Designing a minibinder against thiol peroxidase

A phenylalanine sits in a loop of bacterial thiol peroxidase, our target, facing two helices of an 84-residue minibinder. All structures and binding outcomes here are computed, not measured.

Target sequence: MAKITLKGNEINTSGELPAVGSTAPDFKMVKADLSVANLGSFGKKKVLNIFPSIDTGTCAMSVRQFNKMAAELNDVTVLCVSKDLPFAQKRFCGAEGLDKVETVSVFNSDFAKSYGLEILDGPLAGLCSRSVVILDENNKVIYTQQVTETADEPDYDAVLKALS

Starting binder: RLGFKSREEFMEVGEEYWQFMMILVKEAGKDVEEFKKFRAEFDKFAEEAYEKYKNNKELSAQEILNVNLKPFREKIKKKFGVDV

Backbone model:
Amino acid sequence: MAKITLKGNEINTSGELPAVGSTAPDFKMVKADLSVANLGSFGKKKVLNIFPSIDTGTCAMSVRQFNKMAAELNDVTVLCVSKDLPFAQKRFCGAEGLDKVETVSVFNSDFAKSYGLEILDGPLAGLCSRSVVILDENNKVIYTQQVTETADEPDYDAVLKALS
Amino acid sequence: RLGFKSREEFMEVGEEYWQFMMILVKEAGKDVEEFKKFRAEFDKFAEEAYEKYKNNKELSAQEILNVNLKPFREKIKKKFGVDV
């Protein structure tokens, strides 16, 4: 169980992110085209940019920053993961012109619990806590970041360093 | 988007949620026409959620619906075996 904050107020997650060196739990996701996928649908190294909701400013900024980052990366798939419905995700990426990342919906999925990142308390209860998880081509965890203050953006430089 | 500006905006998100549930029921190979009979119960939960949260500025309509439709989703899981 991780202790994180929302605007300085303590809230709890359901567990810890998957350990570096472990095989990431598989999960079902719905893509913007409404097709169903899992980790096996993607053959490259994967950056999971995980957040509570695309409709918040910090979450939206993270998607924009990862889209910019993805434009400079080779052999990496950036998945923007949230419990938003795919309709909202598609509208956001279309309106913003964000075509270098892929949004995936884990709405009503066990993902947040299986990755130990479900928010348990407060107004965001049930949503994904802000995290970054990097998986190699075989879905082994090579990097994790649990963002402590939910209103803060991830440390993008740390993510880039982990990919190099 | 945080909050919502009208009942109409909130209920549009509700309609998208309903359509998403139908997609999941169909993809699971379950009886979509039988599922559609639950529309009135879905609408009742959505209306109650709107009335409870209509002045909210902190949560999206989708977040509010997701939390307040939990009893409905549990019922559908029990009846159809589908996580909606």
């Amino acid at each position: 169980m991780a202790k994180i904050t929302l605007k300085g107020n303590e809230i709890n997650t359901s567990g810890e992110l998957p350990a570096v060196g472990s095989t990431a739990p598989d999960f079902k996701m719905v893509k913007a085209d409404l097709s169903v996928a899992n980790l096996g649908s993607f053959g490259k190294k994967k950056v999971l940019n995980i957040f509570p909701s695309i409709d918040t400013g910090t979450c939206a900024m993270s998607v924009r920053q990862f889209n910019k980052m993805a434009a400079e990366l080779n052999d990496v798939t950036v998945l923007c993961v949230s419990k938003d419905l795919p309709f909202a995700q598609k509208r956001f990426c279309g309106a913003e012109g964000l075509d270098k990342v892929e949004t995936v919906s884990v709405f009503n999925s066990d993902f947040a619990k299986s990755y130990g990142l479900e928010i348990l308390d407060g107004p965001l209860a049930g949503l994904c806590s802000r995290s970054v998880v990097i998986l190699d081509e075989n879905n082994k965890v090579i990097y994790t970041q649990q963002v402590t203050e939910t209103a803060d953006e991830p440390d993008y430089d740390a993510v880039l360093k982990a990919l190099s | 988007r945080l909050g919502f500006k009208s009942r109409e905006e909130f209920m549009e998100v509700g309609e998208e949620y309903w359509q998403f549930m139908m997609i999941l029921v169909k993809e699971a190979g379950k009886d979509v026409e039988e599922f559609k009979k639950f529309r009135a119960e879905f609408d009742k939960f959505a209306e109650e959620a709107y009335e409870k949260y209509k002045n909210n500025k902190e949560l999206s309509a989708q977040e509010i619906l997701n939390v307040n439709l939990k009893p409905f989703r549990e019922k559908i899981k029990k009846k159809f075996g589908v996580d909606v």

Each variant mutates the running best, initially the starting binder, and only improvements carry forward.

Problem: The binder's Arg1 hydrogen-bonds to target Asp55, and its Tyr17, in helix 1, rests against target Leu85 and Phe107. What follows from mutating arginine 1 to histidine and tyrosine 17 to methionine?

Solution: Predicted binding is about unchanged. His1 loses the hydrogen bonds, but Met17 keeps both partners, suggesting that this patch accepts other hydrophobic side chains.

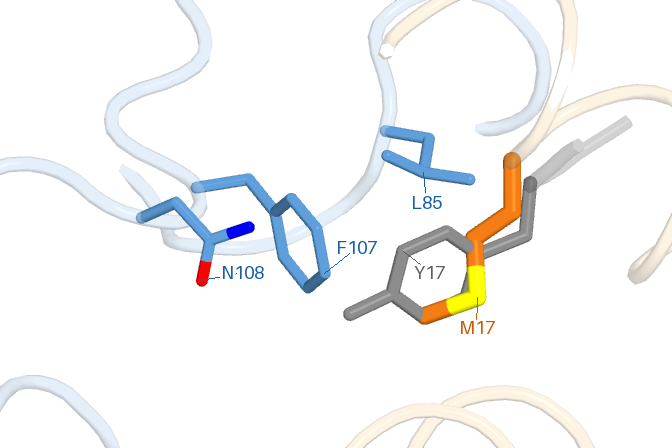
Tyrosine 17 (gray) to methionine (orange), with target Leu85, Phe107 and Asn108 in blue. These views use one predicted model apiece and draw its polar contacts as dashes; the discussion ignores those that don't recur across predictions.

Problem: Glu63, in binder helix 3, lies against target Leu127. Would glutamate 63 to serine disrupt binding?

Solution: No, modelled binding looks undisturbed. Serine only grazes the target, but new hydrogen bonds from binder Ser60 and Gln62 to target Asp55 may compensate.

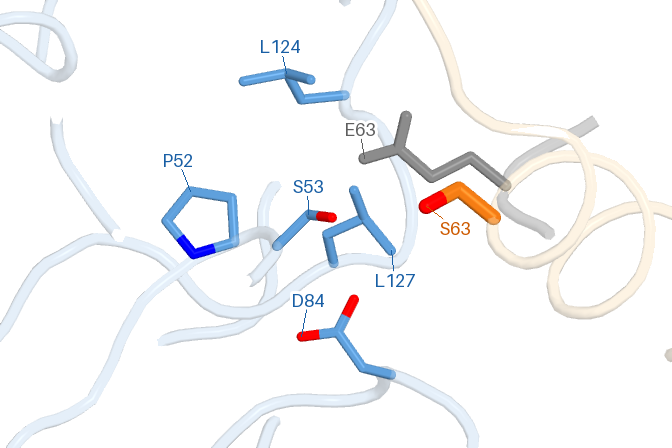
Glutamate 63 to serine, with target Ser53, Asp84 and Leu127.

Problem: Binder Glu63 touches target Leu127, while loop residue Asp83 skims target Asn108. Is binding diminished by glutamate 63 to methionine plus aspartate 83 to asparagine?

Solution: No, predicted binding is greatly enhanced, and both mutations carry forward. Met63 fits against target Ser53, Thr56 and Leu127, and Asn83 makes a backbone hydrogen bond with Asn108. Methionine's flexible, uncharged chain may fill this spot better, though either mutation could be responsible.

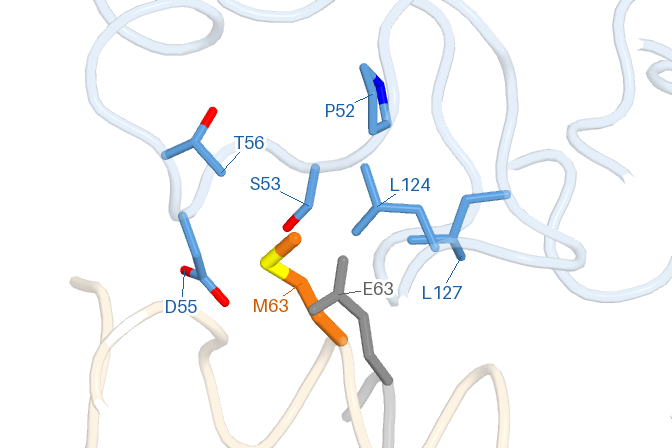
Glutamate 63 to methionine, with target Ser53, Thr56 and Leu127.

Problem: Binder Ile23, in helix 1, brushes target Leu34. In helix 3, Gln62 hydrogen-bonds to target Asp55, Asp84 and the Leu85 backbone. Do isoleucine 23 to valine and glutamine 62 to phenylalanine sacrifice binding strength?

Solution: Yes, predicted strength falls sharply. Val23 makes no lasting contact. Phe62 meets target Lys83, Asp84, Leu85 and Phe107, but its ring cannot replace glutamine's hydrogen bonds, probably part of the cost.

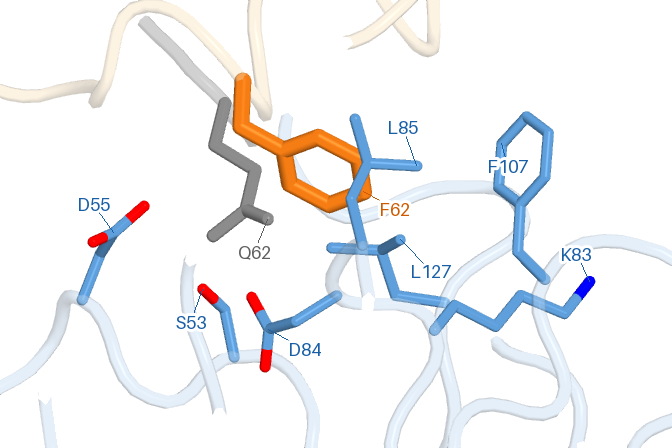
Glutamine 62 to phenylalanine, with target Asp55, Asp84 and Leu85.

Problem: In the binder's opening loop, Arg1 now only grazes target Asp55, and Leu2 touches target Thr56. Should arginine 1 to asparagine with leucine 2 to glutamate bind worse than the running best?

Solution: Yes, it is predicted to bind worse. Asn1 takes over Thr56, while Glu2 finds no stable partner. Added negative charge near Asp55 may be unwelcome.

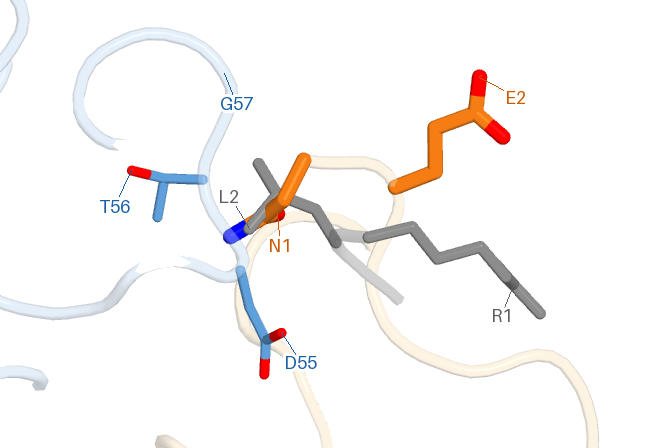
Arginine 1 to asparagine and leucine 2 to glutamate, with the old binder overlaid on the new pose near target Asp55 and Thr56.

Problem: If we mutate arginine 1 to glycine, removing a side chain that scarcely reaches target Asp55, does the binder hold on differently?

Solution: Yes, its modelled hold weakens. Gly1 has no steady contact, and binder Phe20, Leu24 and Arg73 each lose one. The local contacts do not explain these wider changes.

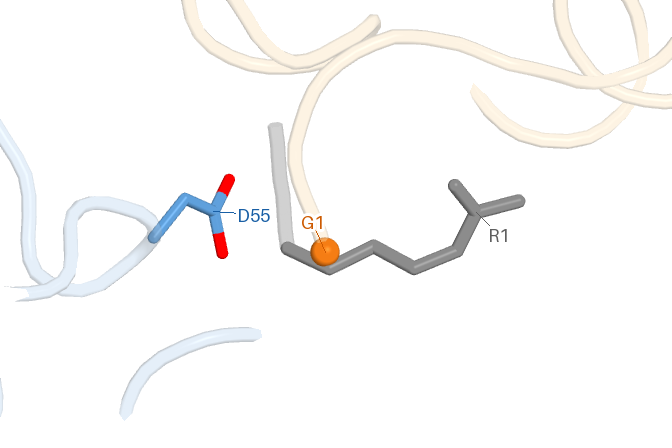
Arginine 1 to glycine, with target Asp55.

Problem: Binder Asn83 makes a backbone hydrogen bond with target Asn108. What is the effect of asparagine 83 to serine?

Solution: Predicted binding is impaired. Serine keeps the bond and nestles against Asn108, so the cost may lie elsewhere: binder Leu24 and Asn66 lose target Asn108 and Leu127, respectively.

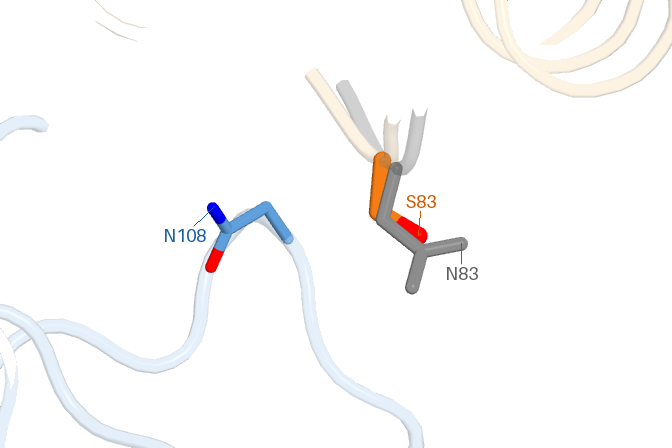
Asparagine 83 to serine, with target Asn108.

Problem: Binder Leu2 touches target Thr56, and Phe20, in helix 1, covers target Val30, Leu85, Pro86, Phe87 and Phe107. Would leucine 2 to arginine with phenylalanine 20 to tyrosine disrupt binding?

Solution: No, the pair enhances computed binding and carries forward. Arg2 skims target Asp55, while Tyr20 contacts target Leu34, Phe87 and Phe107. The gain may be indirect, as binder Val67 reaches target Leu124 and binder Lys70 forms a salt bridge with target Glu118.

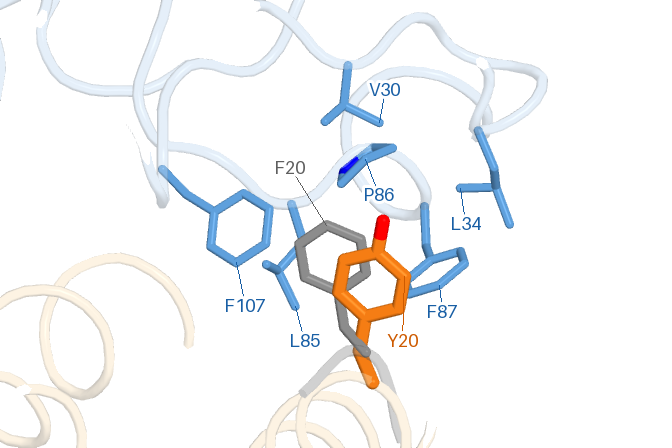
Phenylalanine 20 to tyrosine, with target Leu34, Phe87 and Phe107.

Problem: Leu59, in a binder loop, lightly touches target Pro123 and Leu124. Is binding diminished by leucine 59 to isoleucine?

Solution: Yes, predicted binding is diminished. Ile59 settles against Pro123 and binder Met63 gains contacts too, leaving the decline unexplained.

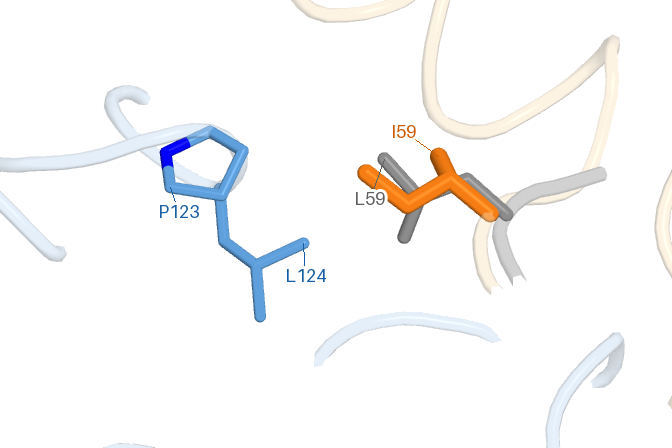
Leucine 59 to isoleucine, with target Pro123 and Leu124.

Problem: Binder Tyr17 now rests only on target Leu85. Does tyrosine 17 to phenylalanine sacrifice strength?

Solution: No, predicted strength improves, making this the running best. Phe17 contacts both Leu85 and target Phe107. Without the polar hydroxyl, the ring probably suits these hydrophobic neighbours better.

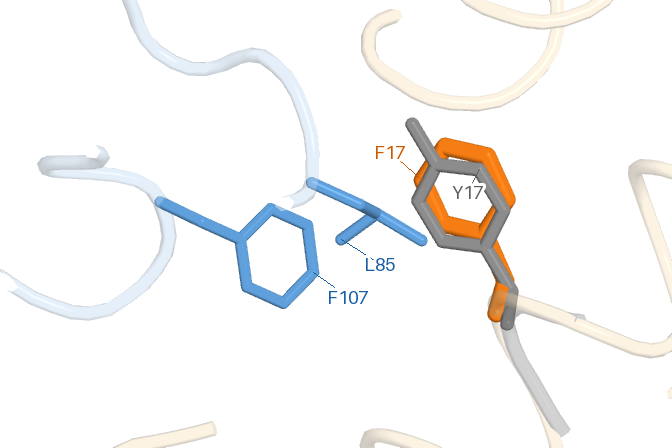
Tyrosine 17 to phenylalanine, with target Leu85 and Phe107.

Problem: Binder Arg2 now lacks a steady partner, and Tyr20 covers target Leu85, Pro86, Phe87 and Phe107. Should a variant returning arginine 2 to leucine and tyrosine 20 to phenylalanine bind worse?

Solution: No, it is expected to bind better, and both reversions stay. Leu2 regains target Thr56, Phe20 adds target Val30, and binder Met21 reaches Phe107. The opposite swap helped alongside Tyr17, so the preference may depend on position 17.

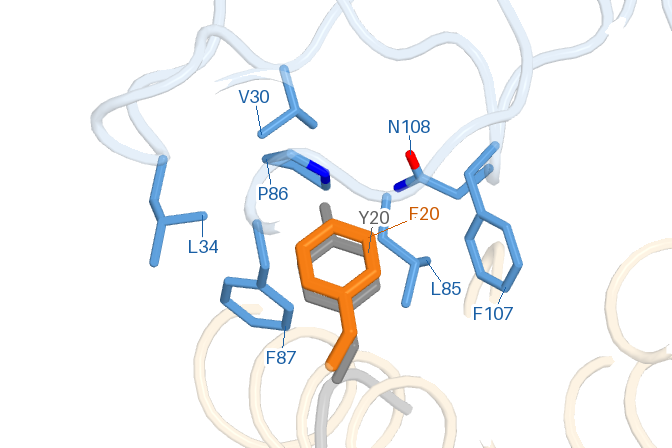
Tyrosine 20 to phenylalanine, with target Val30, Leu85, Phe87 and Phe107.

Problem: Binder Phe17 touches target Leu85 and Phe107, while Val67, in helix 3, meets target Leu124, Ala125 and Leu127. With phenylalanine 17 to alanine and valine 67 to alanine, does the binder hold on differently?

Solution: Yes, its predicted grip loosens. Ala17 keeps both partners, but Ala67 loses contact. Both offer less hydrophobic surface to bury, so either could account for the drop.

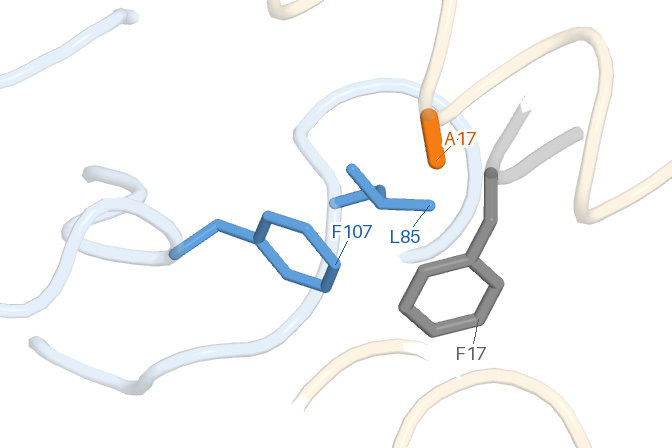
Phenylalanine 17 to alanine, with target Leu85 and Phe107.

Problem: Binder Gln62 still hydrogen-bonds to target Asp55, Asp84 and Leu85. How does glutamine 62 to phenylalanine fare alone?

Solution: Modelled binding is impaired. The ring lies against target Ser53, Lys83, Asp84 and Leu127 without those bonds, suggesting that this acidic spot prefers a polar partner.

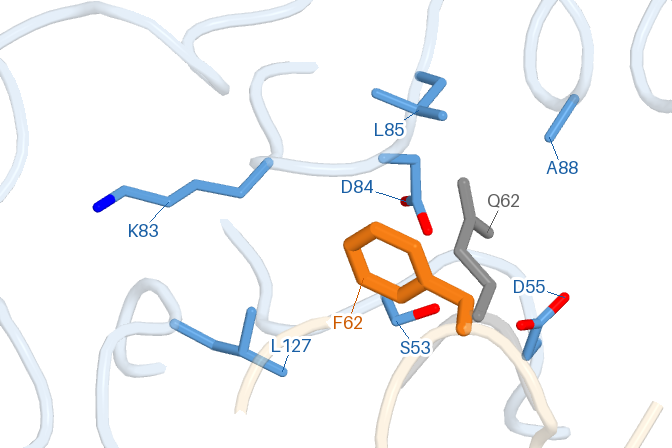
Glutamine 62 to phenylalanine, with target Ser53, Asp55, Lys83 and Asp84.

Problem: Binder Leu59 skims target Pro123 and Leu124. Asn66, in helix 3, hydrogen-bonds to the target's Lys83 backbone and touches its Phe107 and Leu127. Would leucine 59 to methionine with asparagine 66 to isoleucine disrupt binding?

Solution: No, predicted binding is about the same, so the running best stands. Met59 contacts Pro123, and Ile66 contacts Lys83, Phe107 and Leu127. Added packing may offset the lost hydrogen bond.

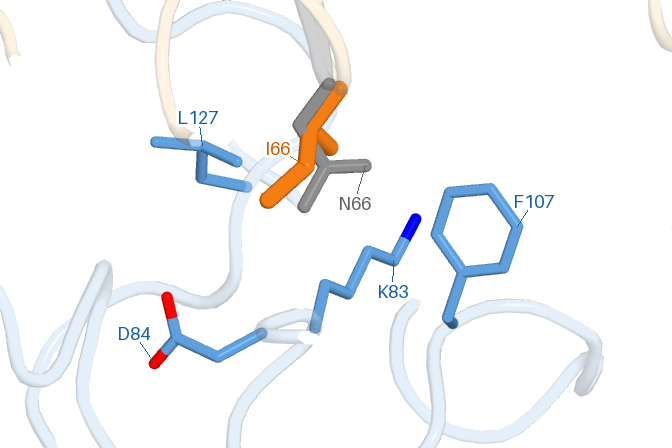
Asparagine 66 to isoleucine, with target Lys83, Phe107 and Leu127.

Problem: In binder helix 3, Met63 touches target Ser53 and Thr56, while Arg73 leans on target Phe107 and hydrogen-bonds to its backbone. Is binding diminished by methionine 63 to threonine plus arginine 73 to phenylalanine?

Solution: Yes, computed binding is diminished. Thr63 trades its packing for a hydrogen bond to Ser53, and Phe73 touches Phe107 without bonding to it. Either loss could matter.

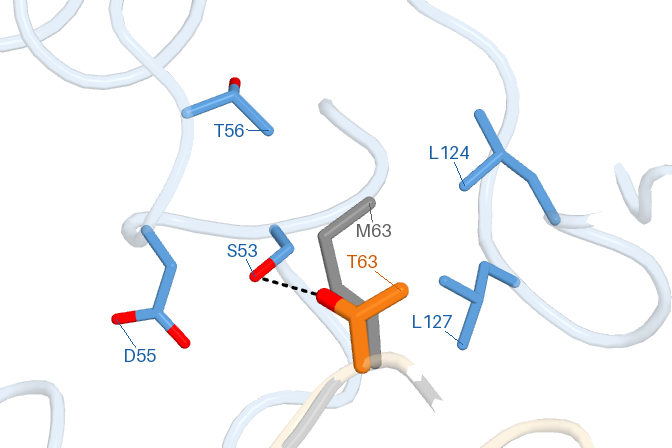
Methionine 63 to threonine, with target Ser53 and Thr56.

The best design overall carries tyrosine 17 to phenylalanine, glutamate 63 to methionine and aspartate 83 to asparagine. It is predicted to bind far better than the start, with a confidently modelled interface.

Final binder: RLGFKSREEFMEVGEEFWQFMMILVKEAGKDVEEFKKFRAEFDKFAEEAYEKYKNNKELSAQMILNVNLKPFREKIKKKFGVNV

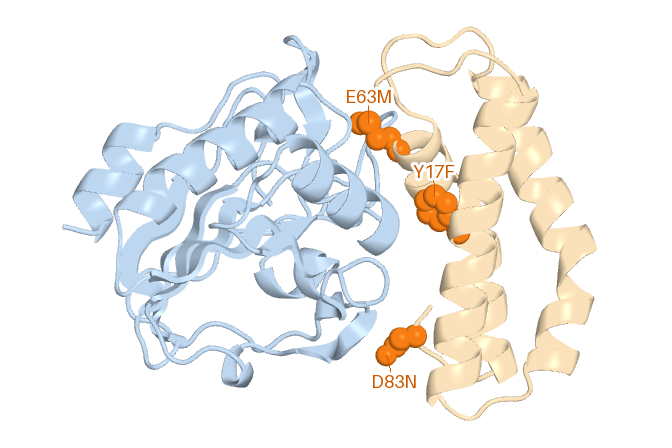
The final complex, with the target pale blue, the binder pale orange and side chains that differ from the start as orange spheres.

The predictions favor a hydrophobic face on binder helix 1, where Phe17, Phe20, Met21 and Leu24 gather around target Phe107. On helix 3 they favor methionine at 63, against target Ser53 and Thr56, and valine at 67, against target Leu124, Ala125 and Leu127, though both preferences rest on paired mutations.

Polar groups complete the modelled interface. Binder Gln62 bonds to target Asp55 and Asp84, Arg73 to the target backbone, and Asn83 to target Asn108. Binder Glu16 and Glu58, never mutated here, form salt bridges with target Arg91 and Lys7. The predictions argue most clearly against phenylalanine at 62. They also disfavor glycine at 1, isoleucine at 59, serine at 83, a more acidic opening loop, and shrinking 17 and 67 together.